Designing an antibody Fv against a RelE/ParE family toxin

The target is a type II toxin-antitoxin system RelE/ParE family toxin from Candidatus Wolfebacteria, possibly just one domain of it.

Target sequence: MYKIVYTKVFERDFKKLDNSIAKRILDKISELAQNPHNIELLKHSPKDLPNLCKLRMGDWRILFWTDFKNKIITLYAVEHRSKIYRNLE

Starting Fv, heavy (HC) and light (LC) variable domains: VH: EVQLQQSGAELVRPGALVKLSCKASGFTIRGQATHWVKQRPEQGLEWIGWIEPFLREIIYDPRFRGKASITADTSSNTAYLQLSSLTSEDAAVYYCATETLPRGVSMDYWGQGTTLTVSA VL: DIQMTQSPSSLFASLGGKVTITCKASQDVSNMLAWFQHKPGKGPRLLIHYADTRAPGIPSRFSGSGSGRDYSFSISNLEPEDIATYYCLQARLPDTFGGGTKLEIK

Backbone model:
Amino acid sequence: MYKIVYTKVFERDFKKLDNSIAKRILDKISELAQNPHNIELLKHSPKDLPNLCKLRMGDWRILFWTDFKNKIITLYAVEHRSKIYRNLE
Amino acid sequence: EVQLQQSGAELVRPGALVKLSCKASGFTIRGQATHWVKQRPEQGLEWIGWIEPFLREIIYDPRFRGKASITADTSSNTAYLQLSSLTSEDAAVYYCATETLPRGVSMDYWGQGTTLTVSA
Amino acid sequence: DIQMTQSPSSLFASLGGKVTITCKASQDVSNMLAWFQHKPGKGPRLLIHYADTRAPGIPSRFSGSGSGRDYSFSISNLEPEDIATYYCLQARLPDTFGGGTKLEIK
């Protein structure tokens, strides 16, 4: 079971989500924490954000990193699909 | 190796404007957050603000809004703190600090500090 | 804004002893809390982040605990190098430092 930690941007934006969406995202994060090895990297990960991964939940995306050595998952951002790719290549 | 190199000491007049720099090496500032922290004698540490260039986030402590302006130049890998309308209350040591990847959530590297003196 | 109340403001302790410092937040900070060591003439040094996780290279004699609004930091087996000022920081934006604790060793 991986430890979940999160950035201050993720914490702020996650708090603003509708409760039903937040619950679904928590369920997906729990699944990820149990088995993080089948993860999807961002297509053409930005140079400045190496090994950044994504997790899909409906129209929502969770960006995160996995530290396999220390068994830590860092939640970086949560946004609607249409917004999250404006800053990524 | 991660390193933050801050600009040298500044001696300025009241009412002036100063721009302090923090050059990163060993990582790119676009992928990290950079914090600015003020230390006055006997006052401890005060958080000024934070910039996350990739997400285009800039947040200030309310006490520094209108006083401080934080920017980053990703081409030179340098973050900046601009202080305006300087007074004796602005005389301090100013630190930059970063949250590095892959853990991205803590101020784990700090610059050496820049001493700002405001002459009477 | 979240206010941090750090206690005590100063401590005296013996070599080999143990000290505990507390920080209380005005609201829940969800374990987004760090502890720093600050010595004159140097930048602060991260000791603990996420309330209880030691930064790389930090000895196990440094520890943190707590949740919600109430957090504690301890140093056991005190060494002369531990003479410093210690700060908590809550990391829910905007970040807030505690007032600091000056540790002296007799």

The site combines strand residues (K3, V5, Y6, W65, Y76), a charged helix (K8, E11, R12), the loop from P46 to L49, and the C-terminal region. Binder residues are marked HC or LC, unmarked residues belong to the target, and numbering is sequential along each chain. All structures and shifts in binding here are computed, and none has been confirmed by measurement. Each step modifies the best design so far, called the reference, and is compared with it.

1. The changes being evaluated are D to F at LC position 52 and R to H at LC position 92, and the result is a far looser predicted binder than the reference. In the reference, LC D52 forms a salt bridge with K3, and LC R92 forms one with E11. The variant cannot be placed reliably on the target. Losing both charge pairs is a plausible cause, though their effects cannot be separated.

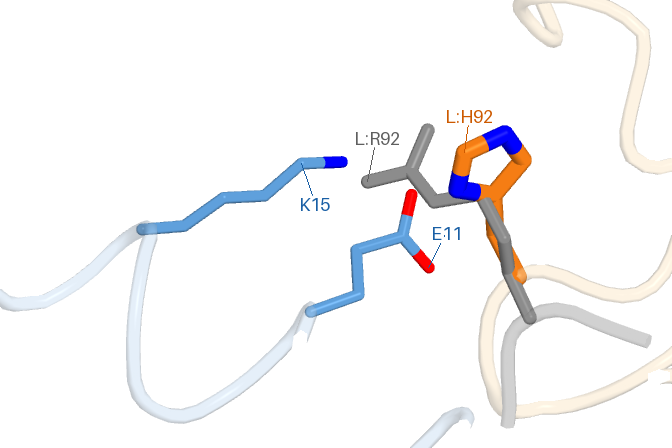
R to H at LC position 92 near E11 and K15, with the old side chain gray, the new one orange and target residues blue. Throughout, dashed lines are the polar contacts of just the one model drawn; the discussion ignores those that don't recur across predictions.

2. The binder bearing G to S at HC position 31 and M to Q at LC position 32 is predicted to engage the target far less tightly than the reference. HC G31 originally grazes D48 and L49, while LC M32, in CDR-L1, lies against Y6, K8 and E11. No dependable complex emerges, and this pair alone cannot show which change is responsible.

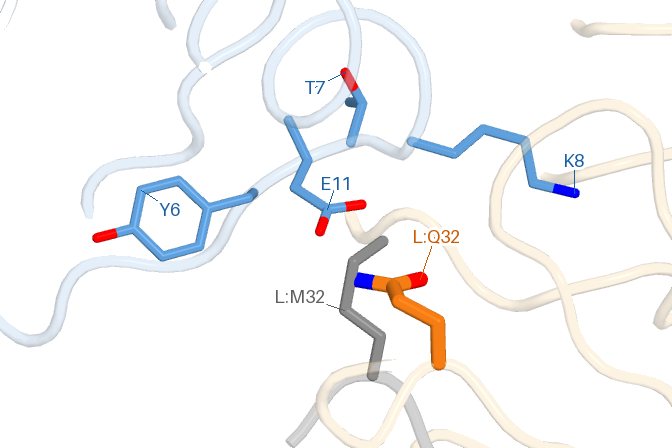
M to Q at LC position 32, with Y6, T7, K8 and E11.

3. Modelling suggests that F to H at HC position 54, with R to H at LC position 92, greatly hinders recognition of the target. HC F54, in CDR-H2, nestles among P46, L49, Y76 and L88. Histidine offers less hydrophobic surface there and, being mostly neutral, probably cannot replace the LC R92 salt bridge to E11 either. The variant's placement is too uncertain to check either idea.

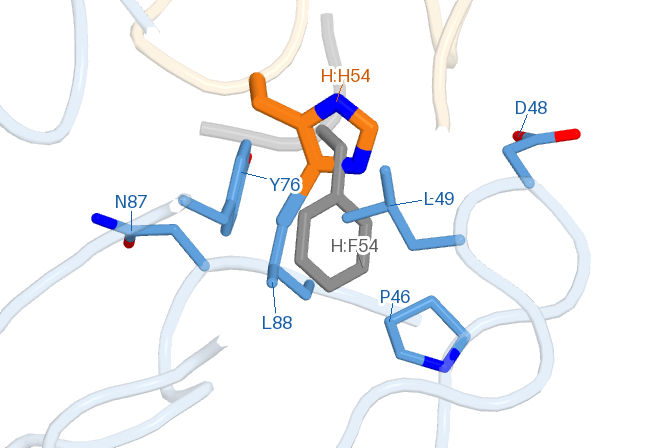
F to H at HC position 54, with P46, L49, Y76 and L88 among its neighbours.

4. Predicted binding after M to Q at LC position 32 alone: sharply reduced. Again there is no trustworthy bound structure, but this change is enough to produce a loss like that in step 2. Glutamine is about as long as methionine, so the likely problem is a polar amide replacing a nonpolar group against Y6 and the aliphatic stems of K8 and E11.

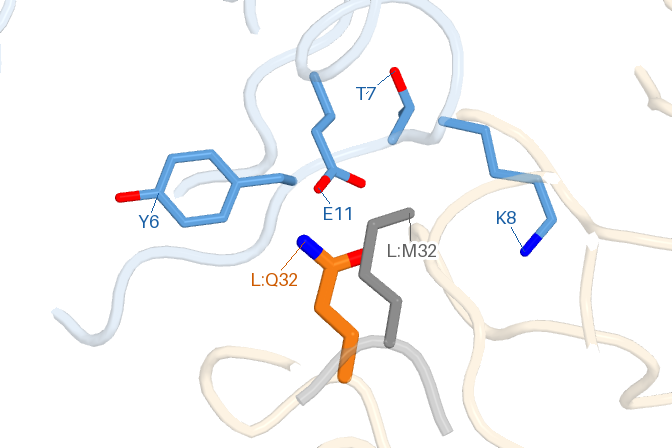
M to Q at LC position 32, beside Y6, K8 and E11.

5. The mutant with I to F at HC position 29 and F to R at HC position 54 is classed as affinity-enhancing in the prediction. HC position 29 makes no lasting target contact before or after. HC R54 keeps the packing against P46, L49 and L88 and gives up Y76, while adding a salt bridge to D48 and hydrogen bonds to the backbone of N87 and L88. Elsewhere, HC E99 gains packing with K8 and HC V105 with V5, while the hydrogen bonds from HC T28 to D48 and HC E52 to Y76 disappear. Arginine's greasy stem and charged tip seem to suit this mixed patch, although neither change is tested alone. Both carry forward into the new reference.

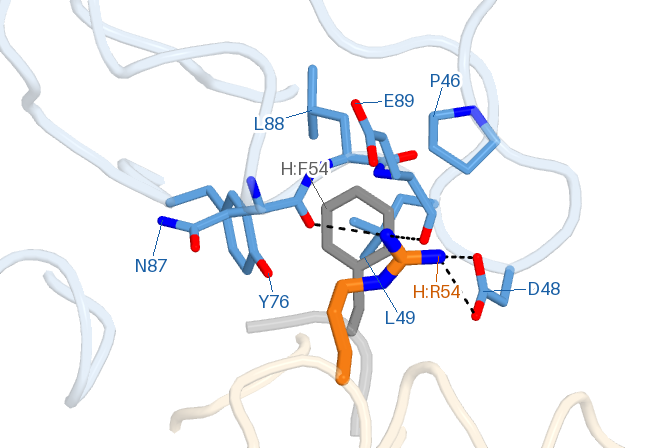
F to R at HC position 54, with P46, D48, L49, N87 and L88.

6. Next comes E to L at HC position 52, and the result is a tighter predicted binder than the reference. Having lost its bond to Y76, this CDR-H2 glutamate has no steady partner, and leucine only brushes V9. The contacts explain little, though removing an unpaired charge near the interface may lower the cost of shedding water. This variant becomes the reference.

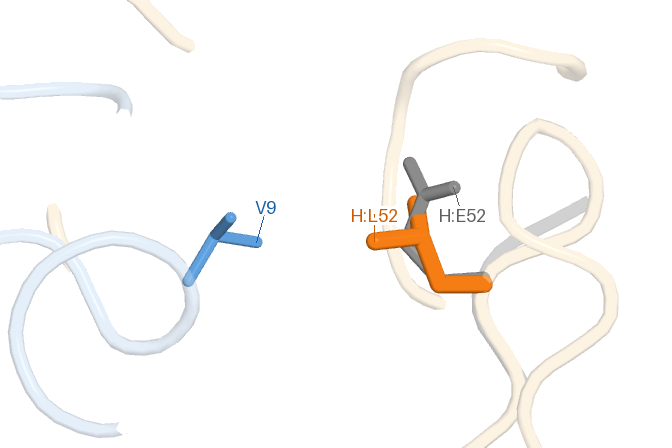
E to L at HC position 52, next to V9.

7. The binder bearing R to P at HC position 103 and M to Q at LC position 32 is expected to engage the target less tightly than the reference. HC R103 has no persistent contact, and proline just reaches T74. LC Q32 trades methionine's packing against K8 and E11 for glancing contact with Y6 and E11, which is consistent with step 4.

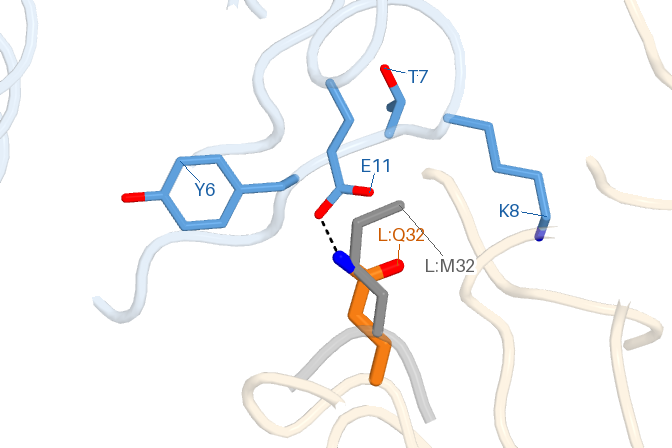
M to Q at LC position 32, shown with Y6, T7, K8 and E11.

8. The model suggests that I to T at HC position 58, together with S to F at HC position 106, hinders recognition. Neither position holds a target contact in either form, yet HC E99 and LC M32 lose their packing with K8, and HC V105 leaves V5. An indirect effect on loop shape is possible.

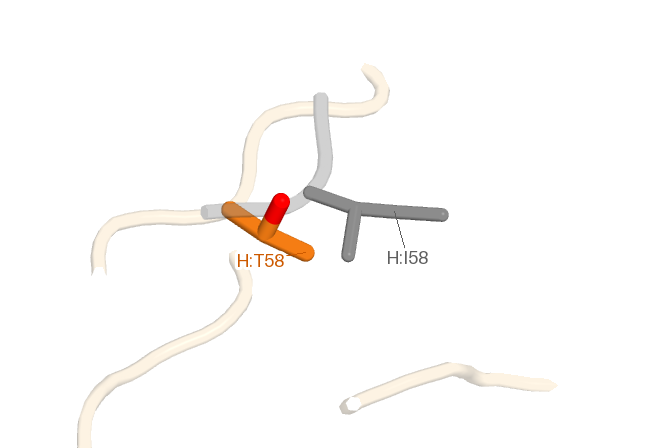
I to T at HC position 58, with no target residue close enough to draw.

9. Predicted binding after L to S at HC position 101 and R to L at LC position 54: reduced. HC L101, in CDR-H3, rests against W65 and Y76, whereas serine makes no stable contact. LC position 54 does not engage the target either way, so lost packing on the aromatic rings is the likelier cause.

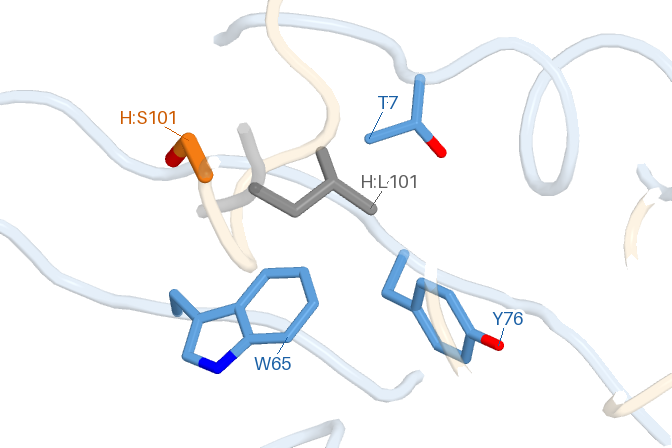
L to S at HC position 101, with T7, W65 and Y76.

10. The mutant with only M to Q at LC position 32, now on the current reference, is computed to be strongly affinity-reducing. Glutamine makes a hydrogen bond to E11, but methionine's packing against K8 and E11 is gone, as is that of HC E99 with K8 and HC V105 with V5. The new bond apparently cannot pay for the lost nonpolar contact.

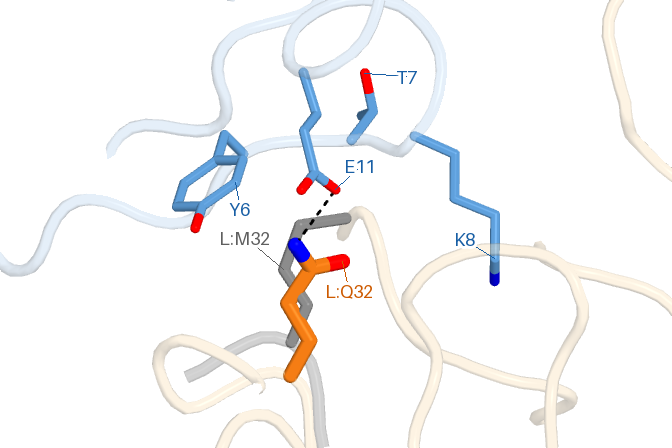
M to Q at LC position 32, near Y6, K8 and E11.

11. Here R to P at HC position 103 is evaluated alone, and the result is a looser predicted binder than the reference. Unlike arginine, proline settles against L49 and W65, but HC L101 loses W65 and Y76. Proline may reshape CDR-H3, gaining contacts at a neighbour's expense.

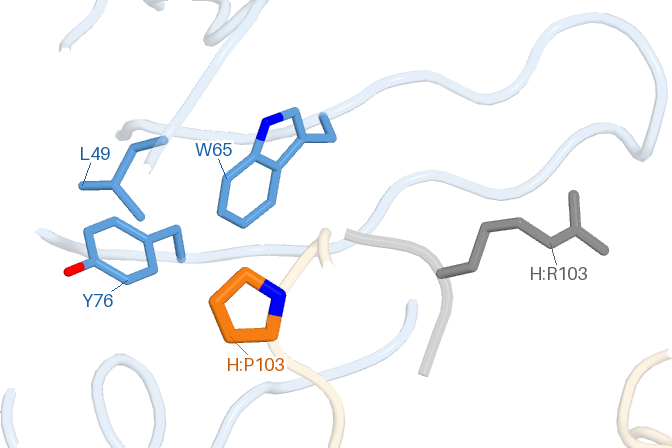
R to P at HC position 103 with L49, W65 and Y76, the old binder overlaid on the new pose.

12. The binder bearing Y to W at LC position 50 is modelled to engage the target less tightly than the reference. Both rings cover V5 and Y6, but only tyrosine hydrogen bonds to the Y6 backbone. LC M32 also loses its packing with E11. The hydroxyl and the smaller ring probably fit this strand better.

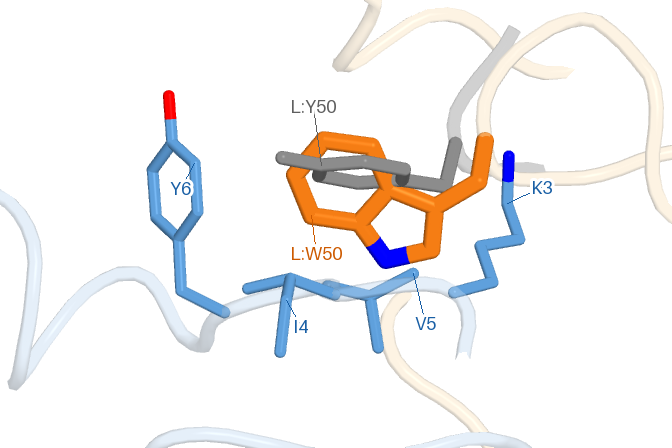
Y to W at LC position 50, along K3, I4, V5 and Y6.

13. Modelling suggests that D to R at LC position 95 severely hinders recognition. This CDR-L3 aspartate forms a salt bridge with K8, and the variant yields no reliable binding geometry. Reversing the charge presumably turns attraction into repulsion while adding bulk.

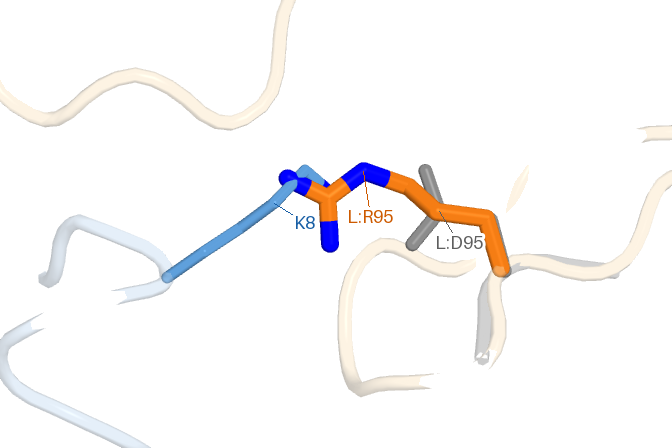
D to R at LC position 95 near K8, the variant overlaid on the earlier design's pose.

14. Predicted binding after L to Y at HC position 101: about unchanged. Tyrosine keeps the contacts with W65 and Y76 and adds T7, while HC Q32 gains a hydrogen bond to the D48 backbone. There seems to be room for a ring, but the extra contacts bring no clear benefit, and the reference keeps leucine.

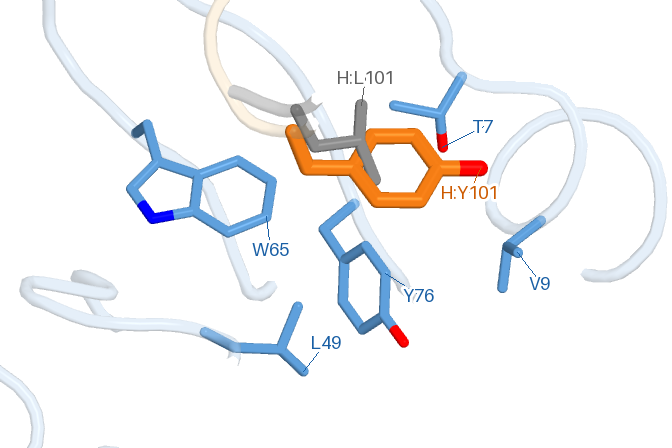
L to Y at HC position 101, with T7, V9, L49, W65 and Y76.

15. The mutant with L to S at HC position 101 alone is predicted to be strongly affinity-reducing. Serine again loses W65 and Y76, and new contacts from HC L55 to N87 and HC R103 to T74 do not compensate. With step 14, this suggests a need for hydrophobic bulk. The contacts do not explain why the pair in step 9 suffers less.

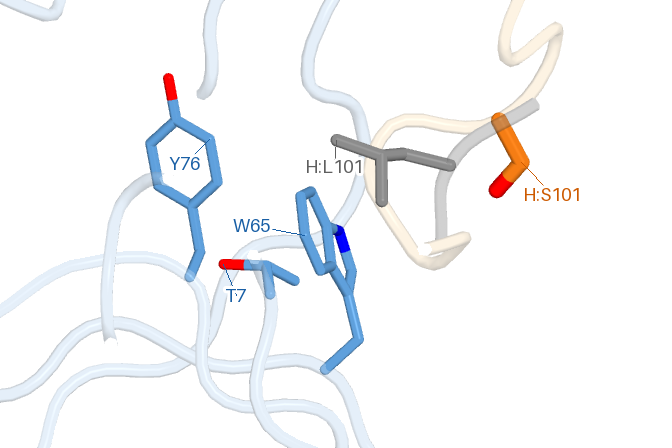
L to S at HC position 101, beside T7, W65 and Y76.

16. The change under evaluation is T to S at LC position 53, and the result is a looser predicted binder than the reference. Both side chains hydrogen bond to K3, though HC V105 loses contact with V5. Threonine's methyl group may help orient the hydroxyl or steady CDR-L2, but the local contacts give no clear answer.

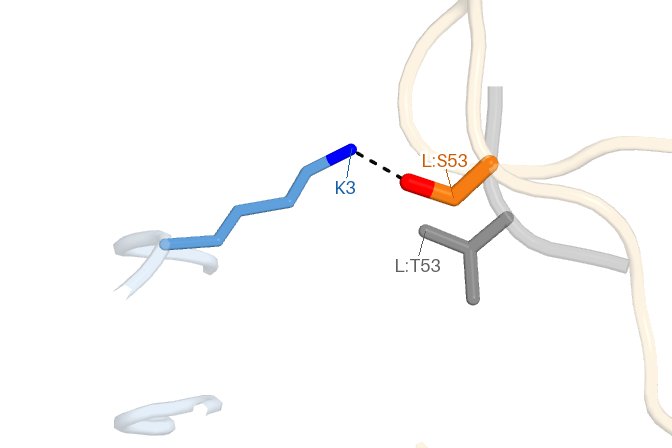
T to S at LC position 53, next to K3.

17. The binder bearing Q to R at HC position 32 is expected to engage the target far less tightly than the reference. Glutamine only skims D48, whereas arginine hydrogen bonds to its backbone. However, HC E99 loses its packing with K8 and HC L101 with Y76, so the longer, charged side chain may disturb CDR-H3.

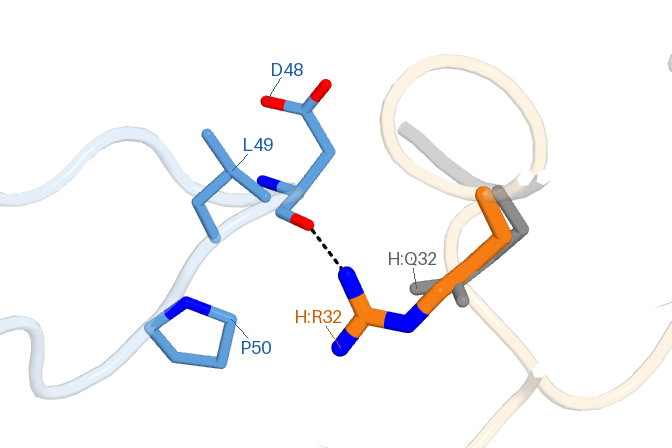
Q to R at HC position 32, with D48, L49 and P50.

The best design overall comes from step 6 and carries I to F at HC position 29, E to L at HC position 52 and F to R at HC position 54. It is predicted to bind far better than the start, with moderate confidence in the modelled interface.

Final sequence: VH: EVQLQQSGAELVRPGALVKLSCKASGFTFRGQATHWVKQRPEQGLEWIGWILPRLREIIYDPRFRGKASITADTSSNTAYLQLSSLTSEDAAVYYCATETLPRGVSMDYWGQGTTLTVSA VL: DIQMTQSPSSLFASLGGKVTITCKASQDVSNMLAWFQHKPGKGPRLLIHYADTRAPGIPSRFSGSGSGRDYSFSISNLEPEDIATYYCLQARLPDTFGGGTKLEIK

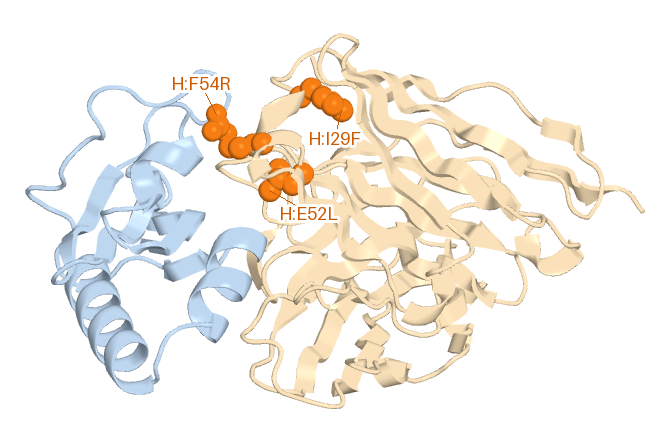
The final complex, with the target pale blue, the binder pale orange and side chains that differ from the start as orange spheres.

The predictions favor a binder that matches this target's charges while covering its nonpolar surfaces. The favored charge pairs are LC D95 with K8, LC D52 with K3, LC R92 with E11, HC E57 with R12 and HC R54 with D48, although only the first is probed alone. For packing, they favor methionine at LC position 32 against the helix, leucine or tyrosine at HC position 101 over W65 and Y76, and tyrosine at LC position 50 along V5 and Y6. Leucine fares better than an unpaired glutamate at HC position 52, and threonine better than serine at LC position 53.

They disfavor glutamine at LC position 32, serine at HC position 101 and a positive charge facing K8. They also argue against changes such as HC P103 or HC R32, which gain a local contact while existing CDR-H3 packing is lost.